Designing a minibinder for poly [ADP-ribose] polymerase

The target is poly [ADP-ribose] polymerase, possibly a single domain of it: VFGFGQDVQICRYHQIYVMYHGTTVAAAIQIIMNGFSQSKDGMLGRGVYVSRNQDKAARYPLGDQSDQVILKLRVNVGKVKKIDRQYNLMQKTWHDHGYDTAWVPAYCGMVKSGLEEDCVWDPKRIKVVGIVQAPPGYLPQLQQLVARYKK

The starting binder is: DDDDEIYEAQEPVARALRRGLGRRYSKARLREILEFLDNQIAYNAGTKFARVLRRFYRAYLRRLRAQ

Folding the sequences together gives this model.
Amino acid sequence: VFGFGQDVQICRYHQIYVMYHGTTVAAAIQIIMNGFSQSKDGMLGRGVYVSRNQDKAARYPLGDQSDQVILKLRVNVGKVKKIDRQYNLMQKTWHDHGYDTAWVPAYCGMVKSGLEEDCVWDPKRIKVVGIVQAPPGYLPQLQQLVARYKK
Amino acid sequence: DDDDEIYEAQEPVARALRRGLGRRYSKARLREILEFLDNQIAYNAGTKFARVLRRFYRAYLRRLRAQ
């Protein structure tokens, strides 16, 4: 365990933030019922990509957004590594160096949109707590599903 | 209020940092604590919690310089 002992351990488990994830209806159902799965790769490597910025989440899924769902999440970020420029050392290896979440700040030059993003290693740190956006015919069903599977 | 909810969720962090001021640490350990605080201050930029974290940063920095 890295950090500064037992006091740092508490910090890792009690850093809860509201975040968002944009996806499709089909994927949202799977996520609500079964939890997130790690992406195998991305700008920050393996993990679950989420953002505190709803506008970032609203850009996903890329391409056709006619069935977009934006999930509202509670995320225990743990020990965060700031990644604010393109480097090979920790950009995709932050977890091997003992970090729980990698974070790209807004307007740091790594992302053209300028919108911040997080990559969370362990899907168990993420709880779905609501729906911010869904196609009109799906909202009540998705809300009921979240209520049923909320842990 | 979202800001108040976030602050409450992070109060255990502040308590842990306060307890740490009463403990002895090596220079290497203090540098680790300061690195953690740097990342957290940036992550919480513009919030009440960032102001709290900056006060802790100054306190731990004084500890490092006193050794």

Nothing here is measured in a lab; every structure and outcome is a computed prediction.

Q: What does Tyr43Leu do to the starting binder?

A: It is predicted to bind far worse, with no reliable placement. Binder Tyr43, in helix 2, nestles among target Tyr17, Arg52, Val77, Val80, Trp103 and Asp118, hydrogen-bonding to Arg52 through its backbone and also to Asp118. Leucine lacks the ring and hydroxyl that probably suit this partly aromatic, partly charged pocket.

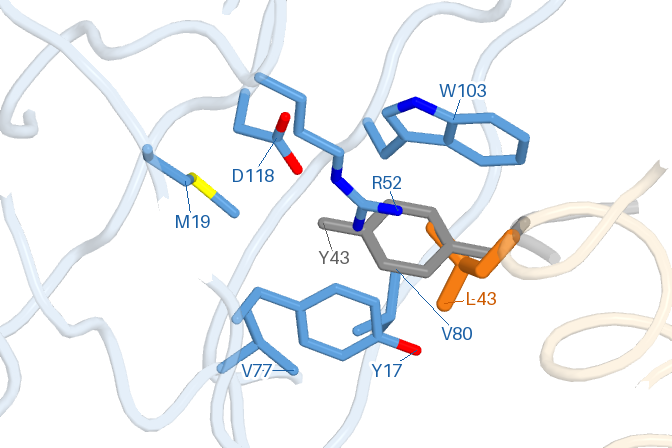
Tyr43Leu near target Tyr17, Trp103 and Asp118, with the old side chain gray, the new orange and target residues blue. Throughout, dashed lines are the polar contacts of just the one model drawn; the description keeps to bonds found in a majority of the models.

Q: What about Ala9Met + Arg19Tyr + Arg23Gln + Phe36Tyr?

A: Predicted binding hardly changes, so the start remains the incumbent, the best design so far. Binder Met9 gains a hold on target Ile16, while position 23 gives up its salt bridge to target Asp7, perhaps an even trade.

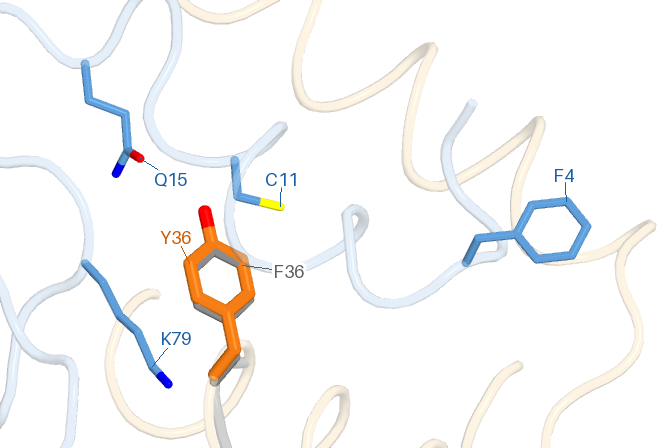
Phe36Tyr near target Cys11, Gln15 and Lys79.

Q: How does Ile6Val + Val13Trp + Ala16Gly + Ile33Val fare?

A: It is predicted to bind about as well, and is not kept. The pose shifts, and the binder's bulky Trp13 meets target Ile10, Tyr13 and His14. The three shortened side chains make little contact, possibly offsetting that gain.

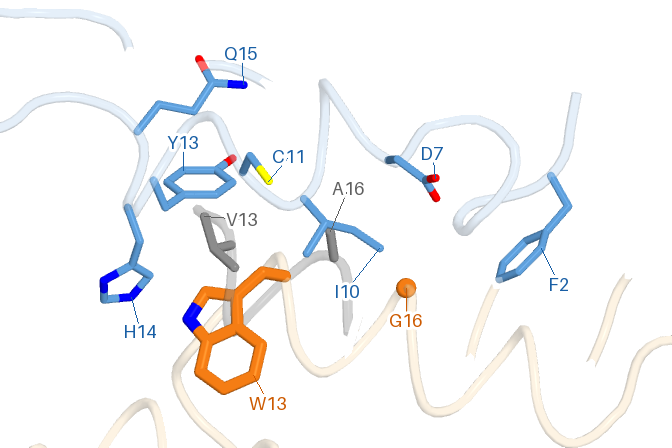
Val13Trp + Ala16Gly near target Asp7, Ile10, Tyr13 and His14.

Q: What follows from Asp2Leu?

A: This design is predicted to bind better and becomes the incumbent. At the start of helix 1, aspartate had no lasting partner, whereas leucine lies against target Val18 and Arg74. It probably supplies a greasy surface for the valine and the arginine's hydrocarbon stem. Binder Glu5, Ile6 and Ala9 also gain contacts.

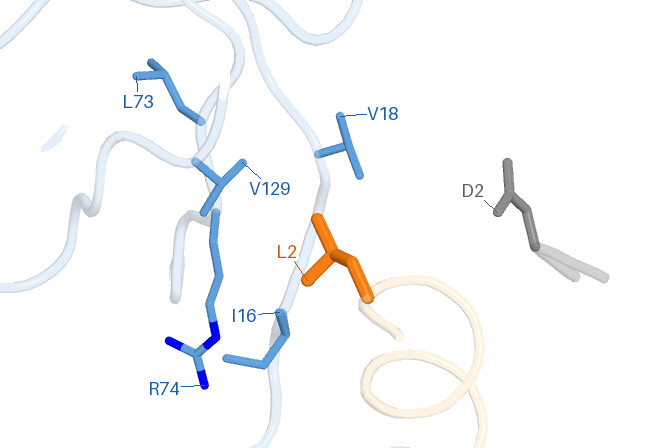
Asp2Leu near target Val18 and Arg74, with the old binder overlaid on the new pose.

Q: And Ala9Asn + Glu32Gln + Asn39Pro + Tyr43Trp?

A: The binder is predicted to bind far worse and finds no dependable pose. Proline may disrupt helix 2 where Asn39 bonded to the backbone of target Val80 and Lys82, and tryptophan may fit the tyrosine's pocket poorly. Neither can be singled out.

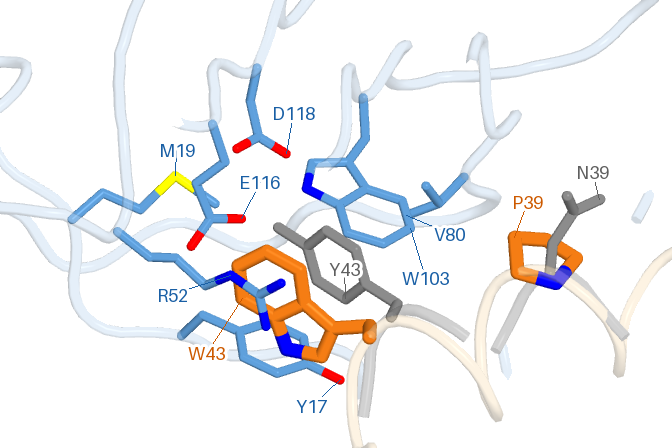
Tyr43Trp + Asn39Pro overlaid on the earlier pose, near target Val80 and Trp103.

Q: What comes of Ala9Asn + Arg29Asn + Ile33Lys + Asn39Phe?

A: It is predicted to bind worse. Binder Phe39 touches target Val80, Lys82 and Trp103, but its ring cannot reproduce asparagine's hydrogen bonds. The pose shifts, and target Arg74 gains a bond to binder Asn9 while losing binder Leu2 and Glu5.

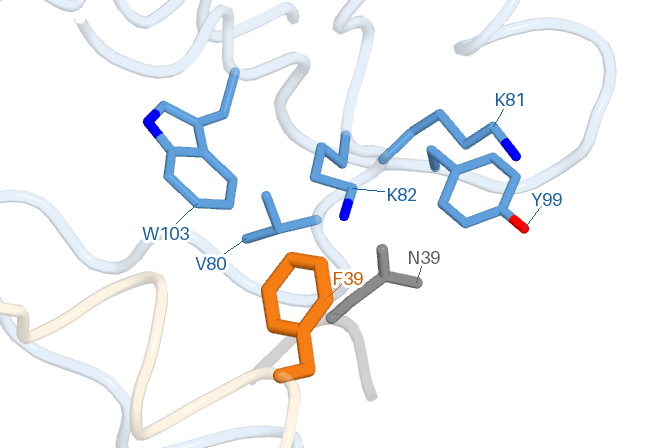
Asn39Phe near target Val80, Lys82 and Trp103.

Q: How about Tyr25Trp + Phe36Leu + Asn39Asp + Asn44Lys?

A: Worse binding is predicted. In a shifted pose, binder Asp39 forms a salt bridge with target Lys81 but drops the backbone bonds, plausibly because aspartate has no side-chain hydrogen to donate. Binder Lys44 still bonds to target Tyr17. The swaps' separate effects are unknown.

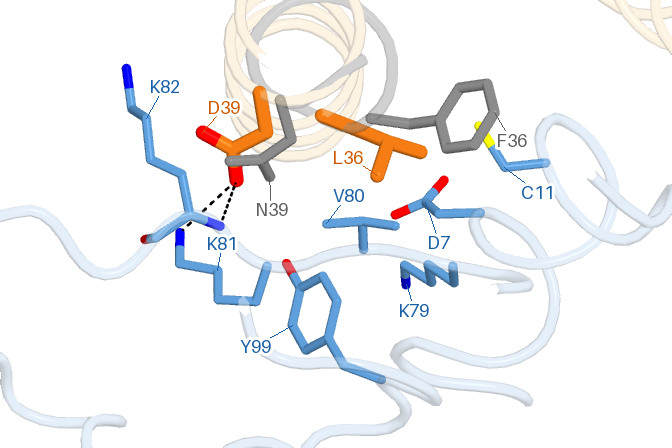
Phe36Leu + Asn39Asp near target Cys11, Lys79 and Lys81.

Q: What does Asn39Ser do?

A: The design is predicted to bind far worse. Serine keeps the backbone bond to target Val80 but loses the one to Lys82, and binder Glu35 lets go of target Lys81 and Tyr99. Asparagine's longer amide probably spans this strand in a way serine cannot.

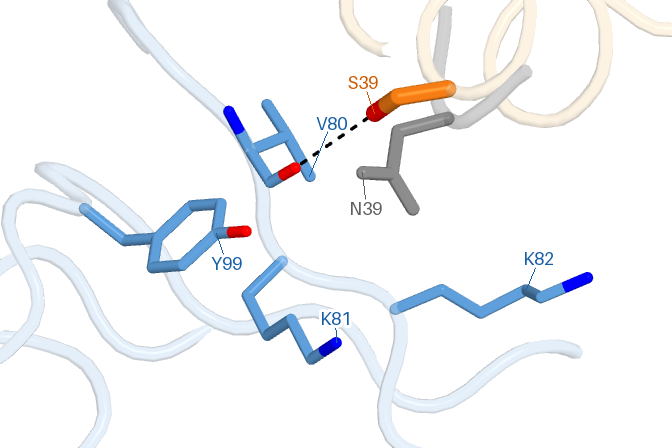
Asn39Ser near target Val80, Lys81, Lys82 and Tyr99.

Q: Where does Ile6Ala + Ala9Gly + Glu32Gln + Asn39Asp land?

A: It is predicted to bind far worse than the incumbent. Binder Gly9 makes a backbone bond with target Ile16, but Asp39 has no stable partner, and binder Glu35 again loses target Lys81 and Tyr99. A loosened helix 2 may be part of the cost.

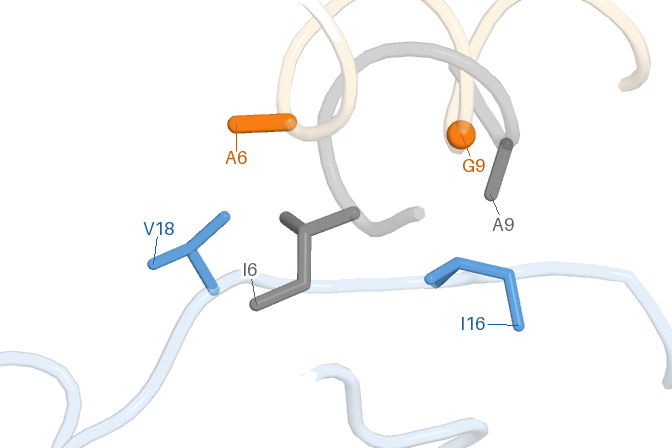
Ala9Gly + Ile6Ala near target Ile16 and Val18, with the old binder overlaid on the new pose.

Q: What happens with Pro12Arg?

A: It is predicted to bind far better and takes over as incumbent. Both residues rest against target His14, so that contact does not explain the gain. Removing proline may steady helix 1, whose Leu17 and Arg19 now reach target Cys11 and Asp7, respectively.

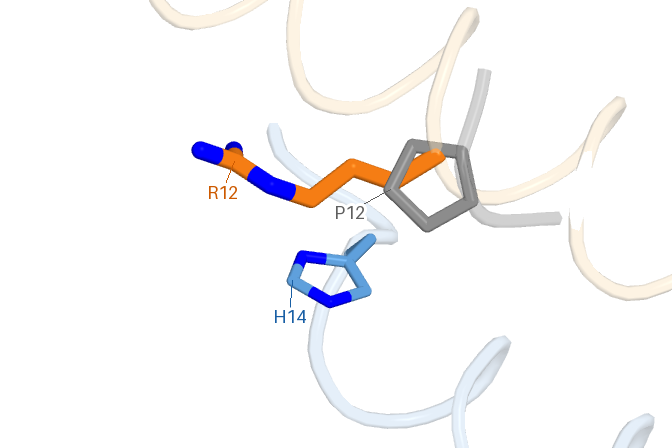
Pro12Arg beside target His14.

Q: And Leu2Val + Glu5Leu + Ala9Leu + Ile33Val?

A: Far worse binding is predicted. Binder Val2 retains leucine's partners and adds target Val129, but Leu5 cannot form glutamate's salt bridge and only grazes target Arg74. The new contacts of binder Leu17 and Arg19 vanish too. Position 5 may need a polar tip, though this design does not isolate it.

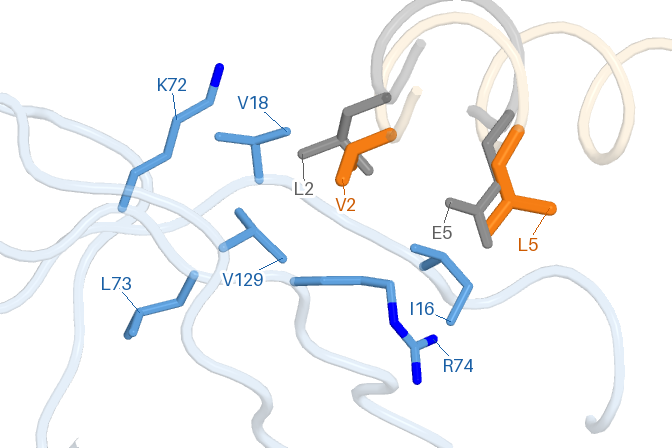
Leu2Val + Glu5Leu near target Val18, Arg74 and Val129.

Q: What does Phe36Tyr do alone?

A: It is predicted to bind worse. Tyrosine stays against target Cys11 and adds hydrogen bonds to that residue's backbone and to target Gln15. However, binder Val13, Arg19 and Glu35 lose contacts, so accommodating the hydroxyl may, in this setting, cost more than it returns.

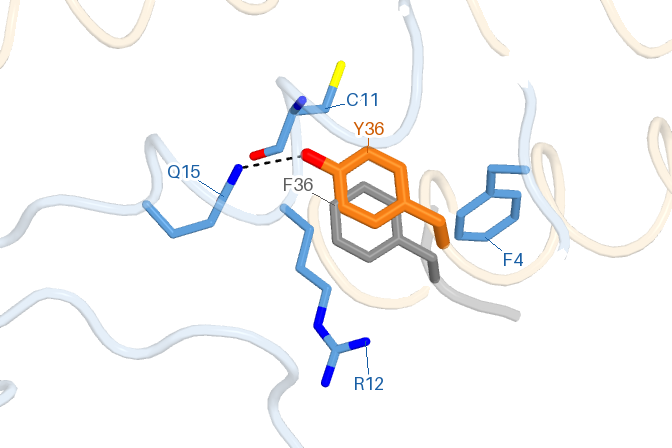
Phe36Tyr near target Cys11 and Gln15.

Q: How does Glu5Gln + Ala9Val + Phe36Ile + Tyr43Gln compare?

A: This combination is predicted to bind far worse. Binder Gln43 stays in the pocket but loses target Val77 and Asp118, while binder Arg12 and Val13 leave target His14. The missing tyrosine is a likely contributor, given the leucine result.

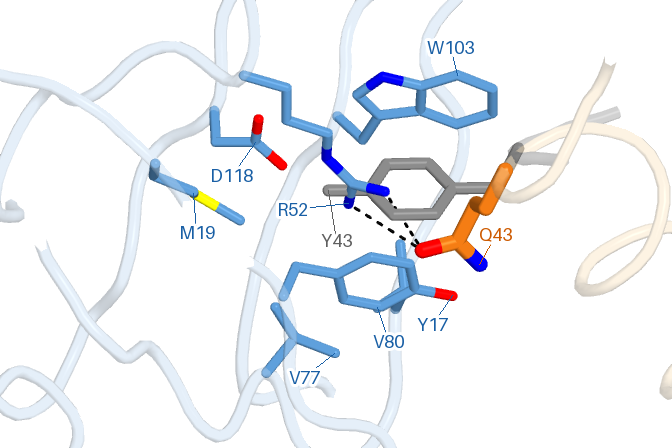
Tyr43Gln near target Arg52, Val77, Trp103 and Asp118.

Q: What about Glu5Gln + Val13Leu + Phe36Tyr + Gln40Thr?

A: It is predicted to bind better, making it the incumbent. Binder Gln5 holds target Arg74 by a hydrogen bond instead of a salt bridge. In a shifted pose, binder Tyr36 moves from target Cys11 to Tyr13 and Lys79. Binder Thr40 releases target Gln15, which binder Ala9 now engages. The rearrangement may give tyrosine a better seat, but the credit belongs to the whole set.

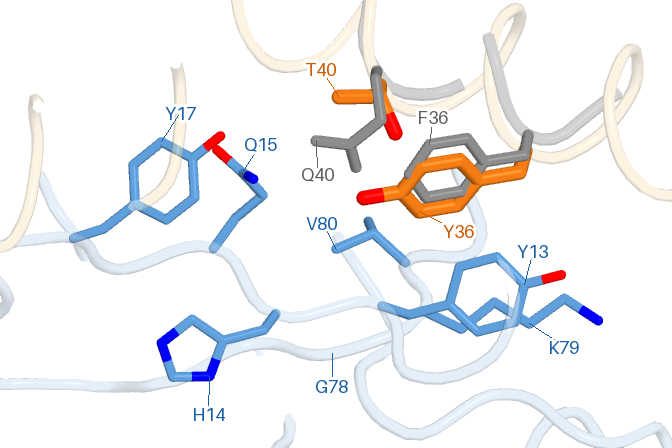
Phe36Tyr + Gln40Thr near target Tyr13, Gln15 and Lys79.

Q: What is the effect of Arg19Glu?

A: Predicted binding is essentially unchanged, and the incumbent stays. In this pose neither side chain has a steady partner on the target, which probably explains why reversing the charge matters so little.

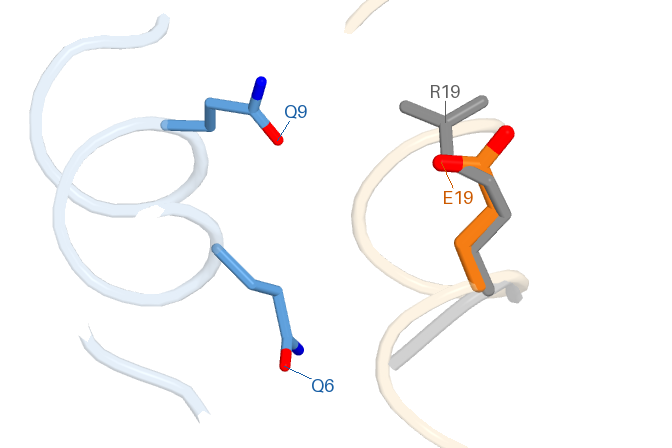
Arg19Glu with target Gln6 and Gln9.

Q: How does Ala9Leu + Gln10Tyr + Tyr43Glu + Leu64Tyr fare?

A: The design is predicted to bind far worse. It docks differently, with binder Glu43 out of the pocket and bonding to target His21 and Thr23. A negative charge would plausibly be unwelcome beside target Asp118, though other swaps may contribute.

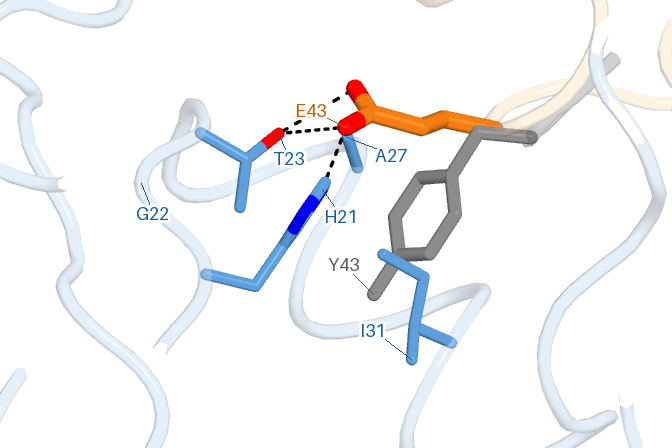
Tyr43Glu near target His21 and Thr23, with the old binder overlaid on the new pose.

The best design overall carries Asp2Leu + Glu5Gln + Pro12Arg + Val13Leu + Phe36Tyr + Gln40Thr. It has a confidently modelled interface and is predicted to bind far better than the start.

Its sequence is: DLDDQIYEAQERLARALRRGLGRRYSKARLREILEYLDNTIAYNAGTKFARVLRRFYRAYLRRLRAQ

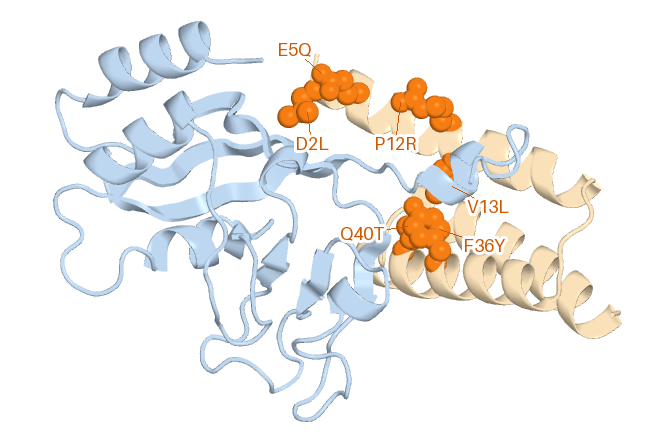
The final complex, with the target pale blue, the binder pale orange and changed side chains as orange spheres.

The predictions favor a binder anchored by helix 2. Keep its Tyr43 in the pocket around target Tyr17, Trp103 and Asp118, and its Asn39 against the target strand from Val80 to Lys82. Every design replacing either is predicted to bind worse, although only Tyr43Leu and Asn39Ser are tested alone. Binder Glu35 and Asn44 add hydrogen bonds to target Tyr99 and Tyr17, respectively.

In helix 1, the predictions favor a hydrophobic residue at position 2 against target Val18, arginine over proline at 12, and probably a polar partner for target Arg74 at 5. Position 36 is aromatic in every incumbent, but tyrosine there improves on phenylalanine only alongside other swaps. Avoid trading the helix 2 anchors for new contacts elsewhere, since no such trade is predicted to pay off.